# Designing a nanobody against an Hpt domain

The target is an Hpt domain-containing protein from an Anaerolineales bacterium, and the sequence used may be just one domain of it. The site is a helical surface with hydrophobic side chains alongside charged and polar ones.

Target sequence: MTEIMQELTGIGDRTPDEPLDFGRLTQTLGNELVEQLPFLLGSLLDEVPVQMSQIGYAIKADAWPEGVRMAHGLKGTSRWFAADALELAALELEEACRVENLHAAERGLLKVKLEAARLREWLERYTAHS

Starting nanobody: DVQLVESGGGLVHPGGSLRLSCAASGRTSGILIMGWFRQAPGKDREFVAAILVSLGITYYADSVQGRFTISRDNDKNSVYLQMNSLKPEDTAVYYCAAKLGLLNFEDEEAYDYWGRGTQVTVSS

This is the structural model for those sequences.
Amino acid sequence: MTEIMQELTGIGDRTPDEPLDFGRLTQTLGNELVEQLPFLLGSLLDEVPVQMSQIGYAIKADAWPEGVRMAHGLKGTSRWFAADALELAALELEEACRVENLHAAERGLLKVKLEAARLREWLERYTAHS
Amino acid sequence: DVQLVESGGGLVHPGGSLRLSCAASGRTSGILIMGWFRQAPGKDREFVAAILVSLGITYYADSVQGRFTISRDNDKNSVYLQMNSLKPEDTAVYYCAAKLGLLNFEDEEAYDYWGRGTQVTVSS
Repeated sequence: MTEIMQELTGIGDRTPDEPLDFGRLTQTLGNELVEQLPFLLGSLLDEVPVQMSQIGYAIKADAWPEGVRMAHGLKGTSRWFAADALELAALELEEACRVENLHAAERGLLKVKLEAARLREWLERYTAHS
Repeated sequence: DVQLVESGGGLVHPGGSLRLSCAASGRTSGILIMGWFRQAPGKDREFVAAILVSLGITYYADSVQGRFTISRDNDKNSVYLQMNSLKPEDTAVYYCAAKLGLLNFEDEEAYDYWGRGTQVTVSS
């Protein structure tokens, strides 16, 4: 599913191939974290759709600083999980909001949604093999 | 249903140290992030530090990086803020806060529970 979406959208051309660098994550955070990962990552992924809706509302209201702040927060949390693709999408959205570019922000919102979906599919595979 | 109680504030000379404590009680099992904010007179409340309580991952505002350390004691449902090399600019009411989600931990509006605050004054 994720690989098919990458090919159909072209997002994989400019996005890291894996949505989470598991090796870096476990090296940094240890095996205790492996047991907590599905819960914490699941919580993050449940929050993302709500946050994208909030950014969309902020853009329509010309509240670009709110969009910057929210995208910045997503970027930082993605970094905690070594979710490089989601972190990159959040960075692009943050910058689009900073320069108040509506089209870039709309593309950024779509990229965040797609990378969050890739990460959820990765999590499903991860929990199936655990 | 969560109560947060700060302690440890006080008056200290520049260069001194203080350790703030925040004890959480009530239905604490859903808390993912605990943090510290501060508000100086006439200024907006600003983020200081946060910790992911289950894993101990920490994050700091640039203005306190290297001087302040957030830590946790999950057995006591408590977090601490060790403040070293204090400056007059650190004078503020310090608030403990807790949130049930992971996103926007620097944004005060994203926190679900708040303490009443403890005063820290750095003065000669």

Numbering runs sequentially along each chain, without an antibody scheme. All structures and effects here are model predictions, and none has been checked at the bench.

At the start, the nanobody's CDR1 touches target F39 and W80, CDR2 covers the patch around L29, L40 and W80, and CDR3 stretches from F81 past E47 and Q51 to R69. Mutations are always in the binder. Each variant is compared with the parent sequence, meaning the best design so far.

## CDR2 and CDR3 across the helical face

The variant with S54->W, I57->L, G101->Q and L103->P is predicted to bind far worse. The model cannot place it reliably. In the parent, binder L103 nestles against target L44, L74 and T77, and its backbone hydrogen-bonds to E47. Proline has a short side chain and no backbone NH, making it a plausible culprit, though the other mutations may contribute.

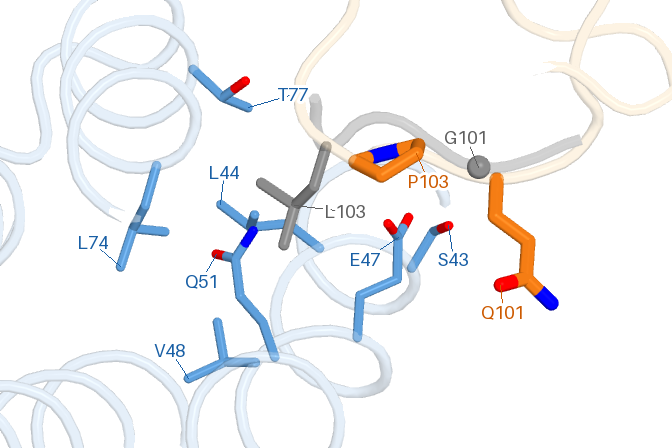
L103->P and G101->Q overlaid on the parent's pose near target L44, E47 and Q51, with old side chains gray, new ones orange and target residues blue. Dashes in these pictures mark polar contacts in a single prediction; the description keeps to bonds found in a majority of the models.

Combining I33->L, G101->F, L102->I and D107->N is expected to reduce affinity sharply. No dependable pose emerges. Binder L102 had rested against target L40, L44 and F81, where isoleucine's branching may fit poorly, and neutral asparagine cannot reproduce binder D107's salt bridge to R69.

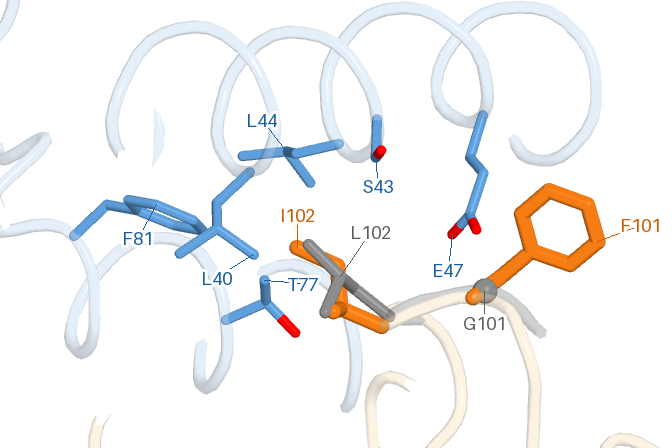
L102->I and G101->F beside target L40, L44, E47 and F81.

With I57->V and G101->E, the nanobody is about as likely to bind as before, by the model. Valine keeps isoleucine's contacts with target L29 and W80. The glutamate lands near the like-charged target E47, while binder L102 and F105 pick up contacts that may offset any repulsion. The parent sequence stays.

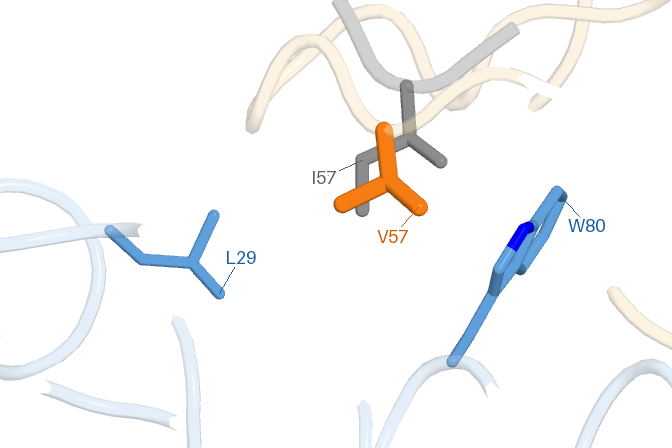
I57->V next to target L29 and W80.

S54->V together with I57->G is predicted to bind better. Serine only grazed target L40, whereas valine gives it a proper hydrophobic partner. Glycine gives up L29 and most of the W80 contact, and the pose shifts: binder L55 moves off target L33 and L40 onto W80 and F81, binder Y59 reaches G76, and D107 loses its salt bridge. The new seating may matter as much as either side chain. This becomes the parent sequence.

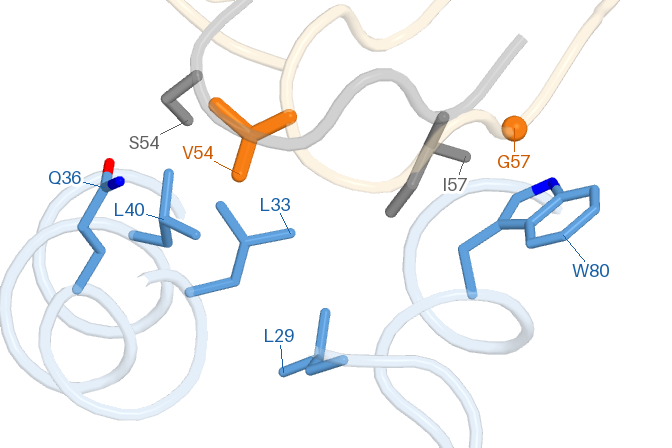
S54->V and I57->G among target L29, L40 and W80.

## CDR3 around target L44, E47 and Q51

A variant carrying V54->P, T58->S, L103->T and N104->R is much less likely to bind, by the model. Its position on the target is uncertain. Threonine would probably underfill the space binder L103 occupies among target L44, V48 and L74, and arginine may be too long to copy N104's hydrogen bonds to target Q51 and Q54.

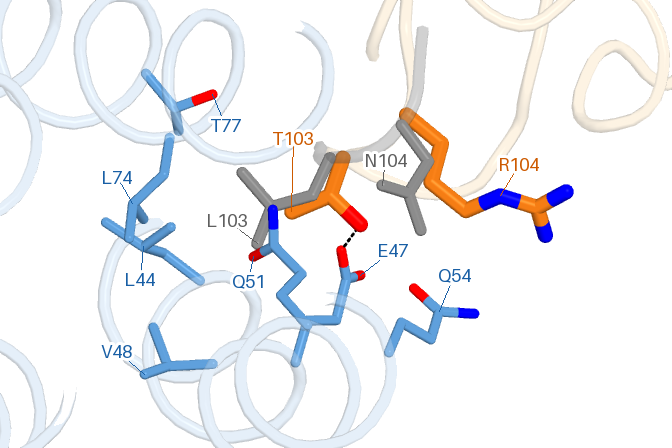
L103->T and N104->R near target L44, V48, Q51 and Q54.

Predicted binding is also far worse for L32->V with L102->K. The model finds no convincing arrangement. Lysine would put a charge where leucine met target L44 and F81, which is usually costly, and valine may fall short of binder L32's partner, target F39.

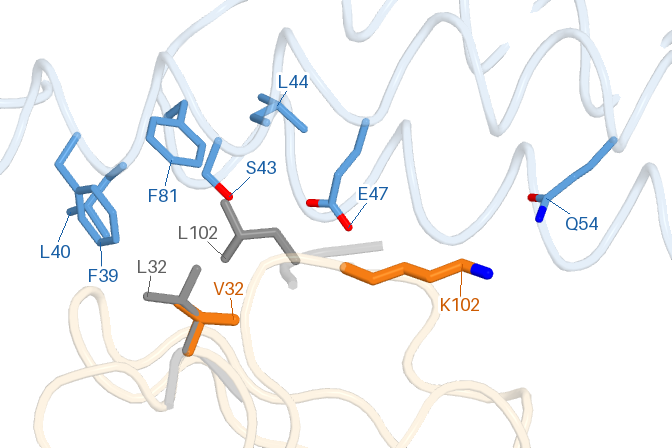
L102->K and L32->V overlaid on the parent's pose, with target F39, L44 and F81.

L103->W plus E106->Y is expected to reduce affinity greatly. Tryptophan reaches target M52 but lacks leucine's contacts with L44 and T77 and its backbone hydrogen bond to E47. Tyrosine lies against target H72, where glutamate had brushed R69. Binder L55 leaves W80 and Y59 leaves G76 and T77, suggesting that the added bulk unseats the nanobody.

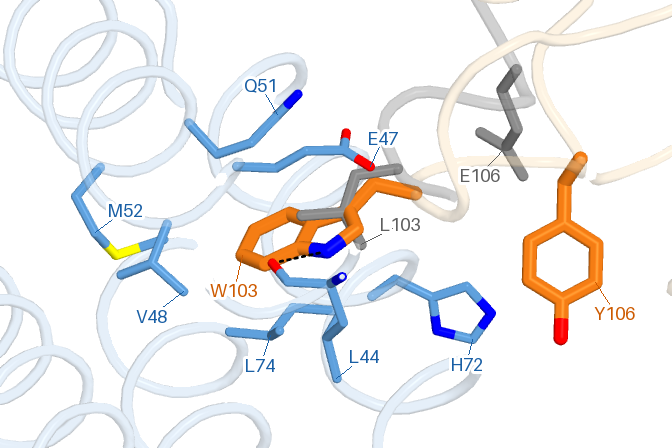
L103->W and E106->Y with target L44, E47, M52 and H72.

## CDR2 beside target L40 and W80

The pair V54->F and G57->I is predicted to bind much worse. Phenylalanine meets target F39 instead of L40, and isoleucine regains W80, but binder L55 loses F81 and Y59 loses G76 and its hydrogen bond to the T77 backbone. Two larger side chains together may prevent the loop from settling as before.

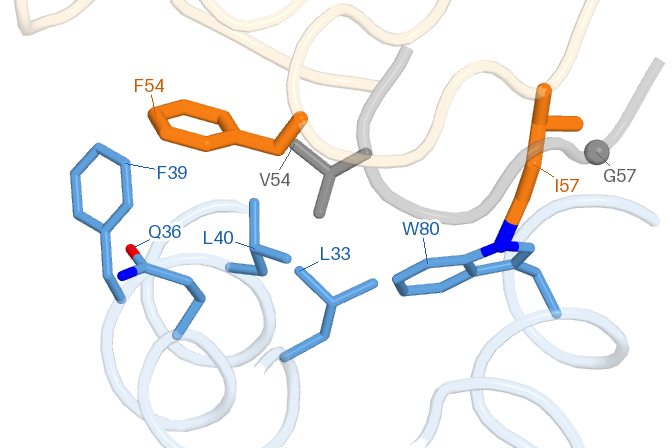
V54->F and G57->I near target F39, L40 and W80.

Expected affinity hardly changes with I33->V, V54->A, G57->L and D112->N. Alanine only skims target L40, but leucine at 57 covers L29 and W80, and binder V33 also gains W80. Binder L55 swaps W80 and F81 for L40, and position 112 stays out of contact. Glycine at 57 thus looks replaceable, at least in this combination. The parent is kept.

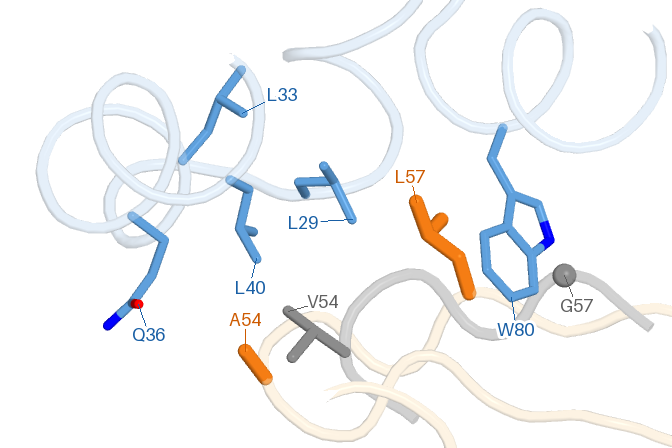
V54->A and G57->L by target L29, L40 and W80.

L55->F with E106->D is predicted to bind about as well as the parent. Phenylalanine touches the same target residues as leucine, L29, W80 and F81, and aspartate forms a salt bridge with R69. However, binder Y59 loses G76 and its hydrogen bonds to T77, possibly cancelling the gain. Neither mutation is carried forward.

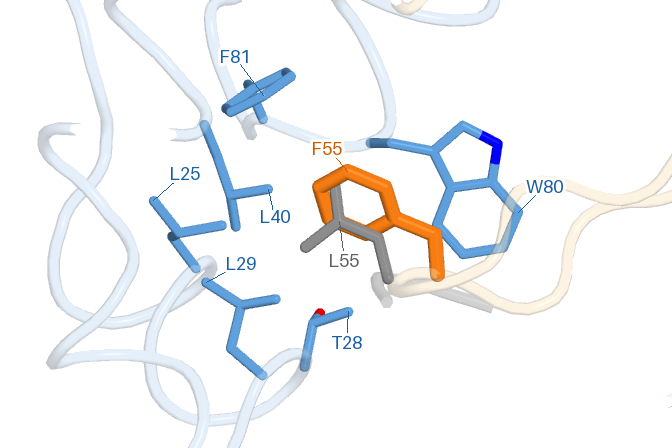
L55->F against target L29, W80 and F81.

## CDR3 from target F81 to R69

Introducing L102->F and F105->Y is expected to enhance affinity. The ring at 102 retains leucine's contacts with target L44 and F81 and the backbone hydrogen bond to E47, while adding L40, S43 and T77. Tyrosine sits against target G73 just as phenylalanine did. Fuller hydrophobic coverage at 102 is the likelier explanation, although neither mutation is tried alone. Both enter the parent sequence.

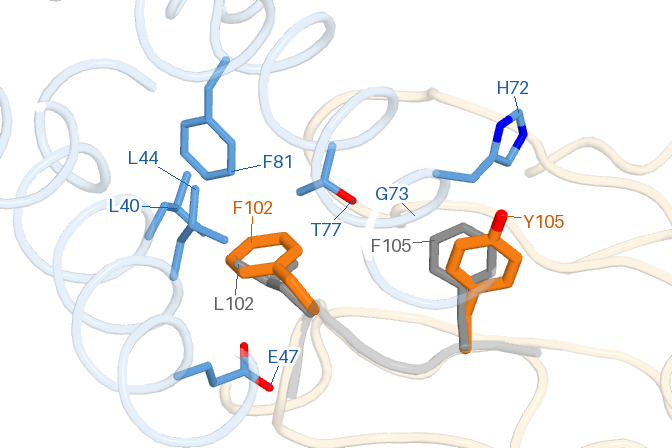
L102->F and F105->Y with target L40, L44, G73 and F81.

The set G30->R, E106->D, D107->V and E108->A makes the nanobody more likely to bind, by the model. Glutamate at 106 merely lay against target R69, whereas the shorter aspartate forms a salt bridge, and binder N104 gains a hydrogen bond to the same arginine. Binder V107 touches R69 lightly, and positions 30 and 108 make no lasting contact. Since E106->D also appeared in a variant with no net gain, its benefit may depend on context. All four mutations join the parent sequence.

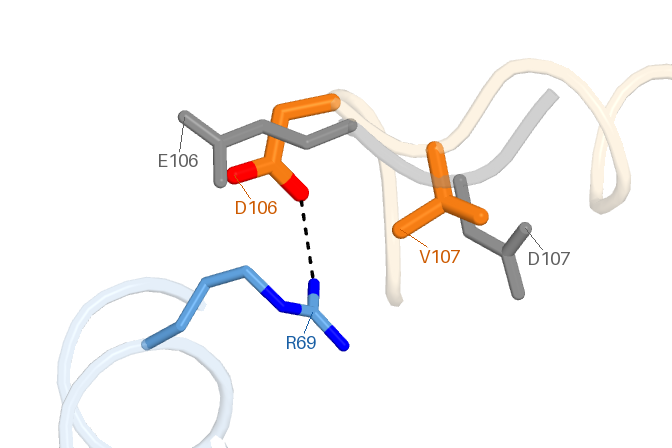
E106->D and D107->V beside target R69.

N104->H and D106->P give a variant predicted to bind far worse. Histidine loses asparagine's hydrogen bonds to target Q51 and R69, and proline touches R69 but cannot pair with its charge. Binder Y105 moves from G73 to M70, and CDR2 contacts with L29 and T77 slip too. The polar links may help position the whole interface.

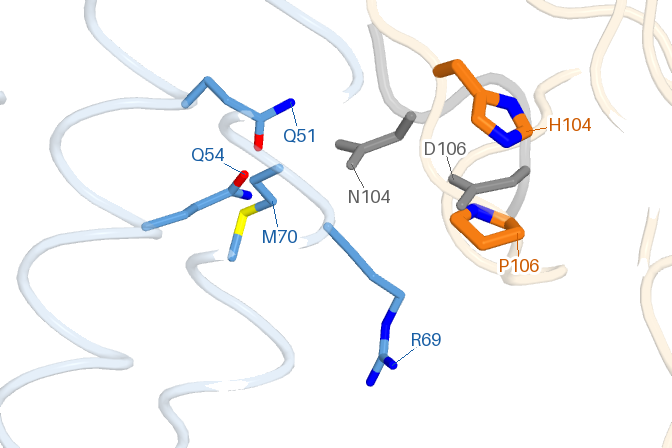
N104->H and D106->P near target Q51 and R69.

## The hydrophobic contacts of both loops

A large drop in affinity is expected from L52->A, V54->I, L103->F and N104->G. In CDR2, alanine still touches target W80, and isoleucine extends from L40 to L33 and Q36. Phenylalanine at 103, however, loses target V48, T77 and the backbone hydrogen bond to E47, and glycine drops N104's hydrogen bonds. Binder Y59 also lets go of T77. These losses probably outweigh the extra CDR2 coverage.

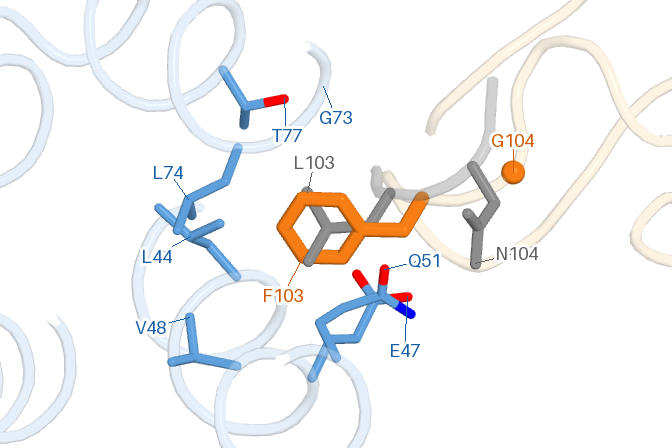
L103->F and N104->G with target E47, V48, Q51 and T77.

By the model, binding is much less likely with L55->A, L103->F, N104->S and D106->G. There is no trustworthy pose to inspect. Alanine probably cannot span target L29, W80 and F81 as leucine does, and the CDR3 mutations replace the side chains that held Q51 and R69.

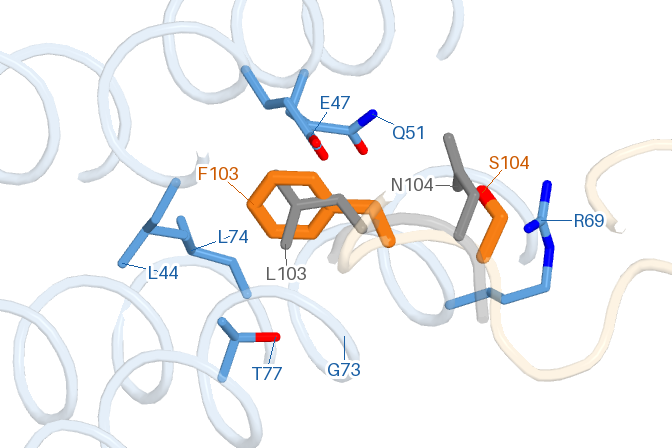
L103->F and N104->S near target L44, Q51 and R69.

Y59->R paired with F102->N is predicted to bind far worse. The model settles on no clear placement. Binder Y59 had lain against target G76 and W80 while hydrogen-bonding to T77, and F102 had covered L40, L44 and F81. Charged or small polar replacements would likely leave these surfaces poorly matched.

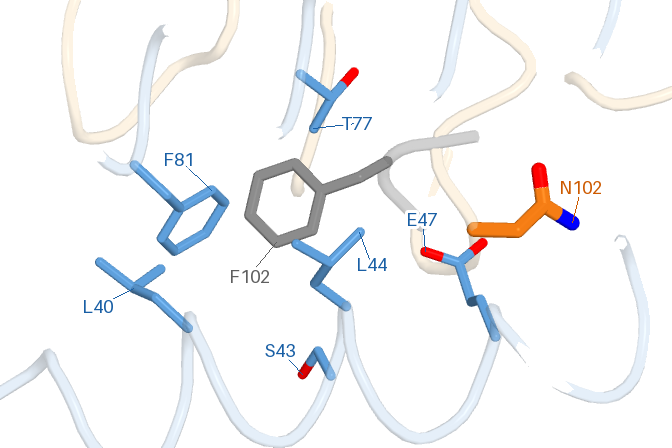
F102->N overlaid on the parent's pose beside target L40, L44 and F81.

The combination L55->V, G57->L, Y59->T and L103->N is expected to reduce affinity severely. Its pose is unresolved. Valine and threonine shorten the side chains that meet target W80, and asparagine brings a polar group toward L44, V48 and L74. Any of these could be responsible, and the parent sequence stands.

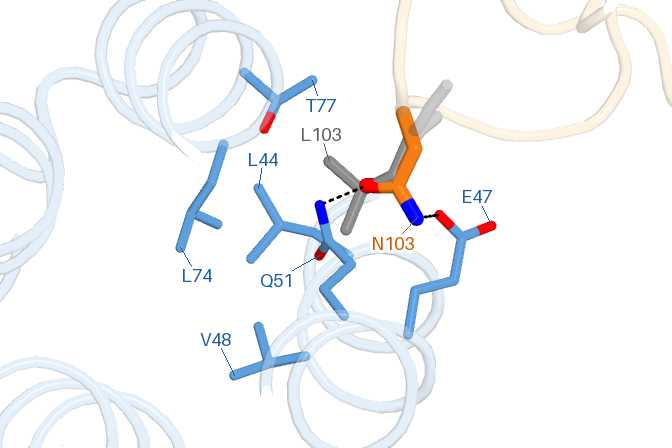
L103->N among target L44, V48 and L74.

## What the target wants from a binder

The best design carries G30->R, S54->V, I57->G, L102->F, F105->Y, E106->D, D107->V and E108->A. It is predicted to bind far better than the starting nanobody, with a confidently modelled interface.

Final sequence: DVQLVESGGGLVHPGGSLRLSCAASGRTSRILIMGWFRQAPGKDREFVAAILVVLGGTYYADSVQGRFTISRDNDKNSVYLQMNSLKPEDTAVYYCAAKLGFLNYDVAEAYDYWGRGTQVTVSS

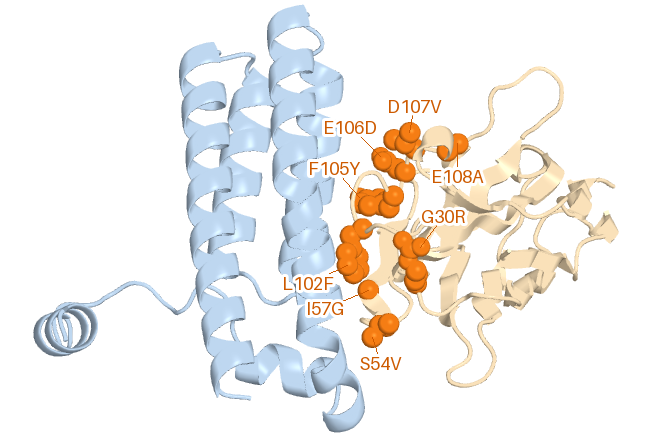
The final complex, with the target pale blue, the binder pale orange and side chains that differ from the start as orange spheres.

The predictions favor a hydrophobic center on CDR3: phenylalanine at 102 over target L40, L44 and F81, and leucine at 103 against L44, V48 and L74, both with backbone hydrogen bonds to E47. Every variant replacing L103 fares much worse, though each has other mutations too.

In CDR2 they favor a modest hydrophobic residue at 54 for target L40, a large one at 55 for L29, W80 and F81, and tyrosine at 59 to hydrogen-bond with T77. Position 57 is more forgiving, depending on its neighbors. In CDR1, binder L32 covers target F39.

At the polar edge, they favor asparagine at 104 linking target Q51 and R69, and aspartate at 106 paired with R69. Binder K99 forms a salt bridge with E47, and Y105 lies against G73.

The modelled results argue against polar or charged residues at 102 and 103, aromatic bulk at 54 or 103, proline in the contact loops, and losing the hydrogen bonds of N104.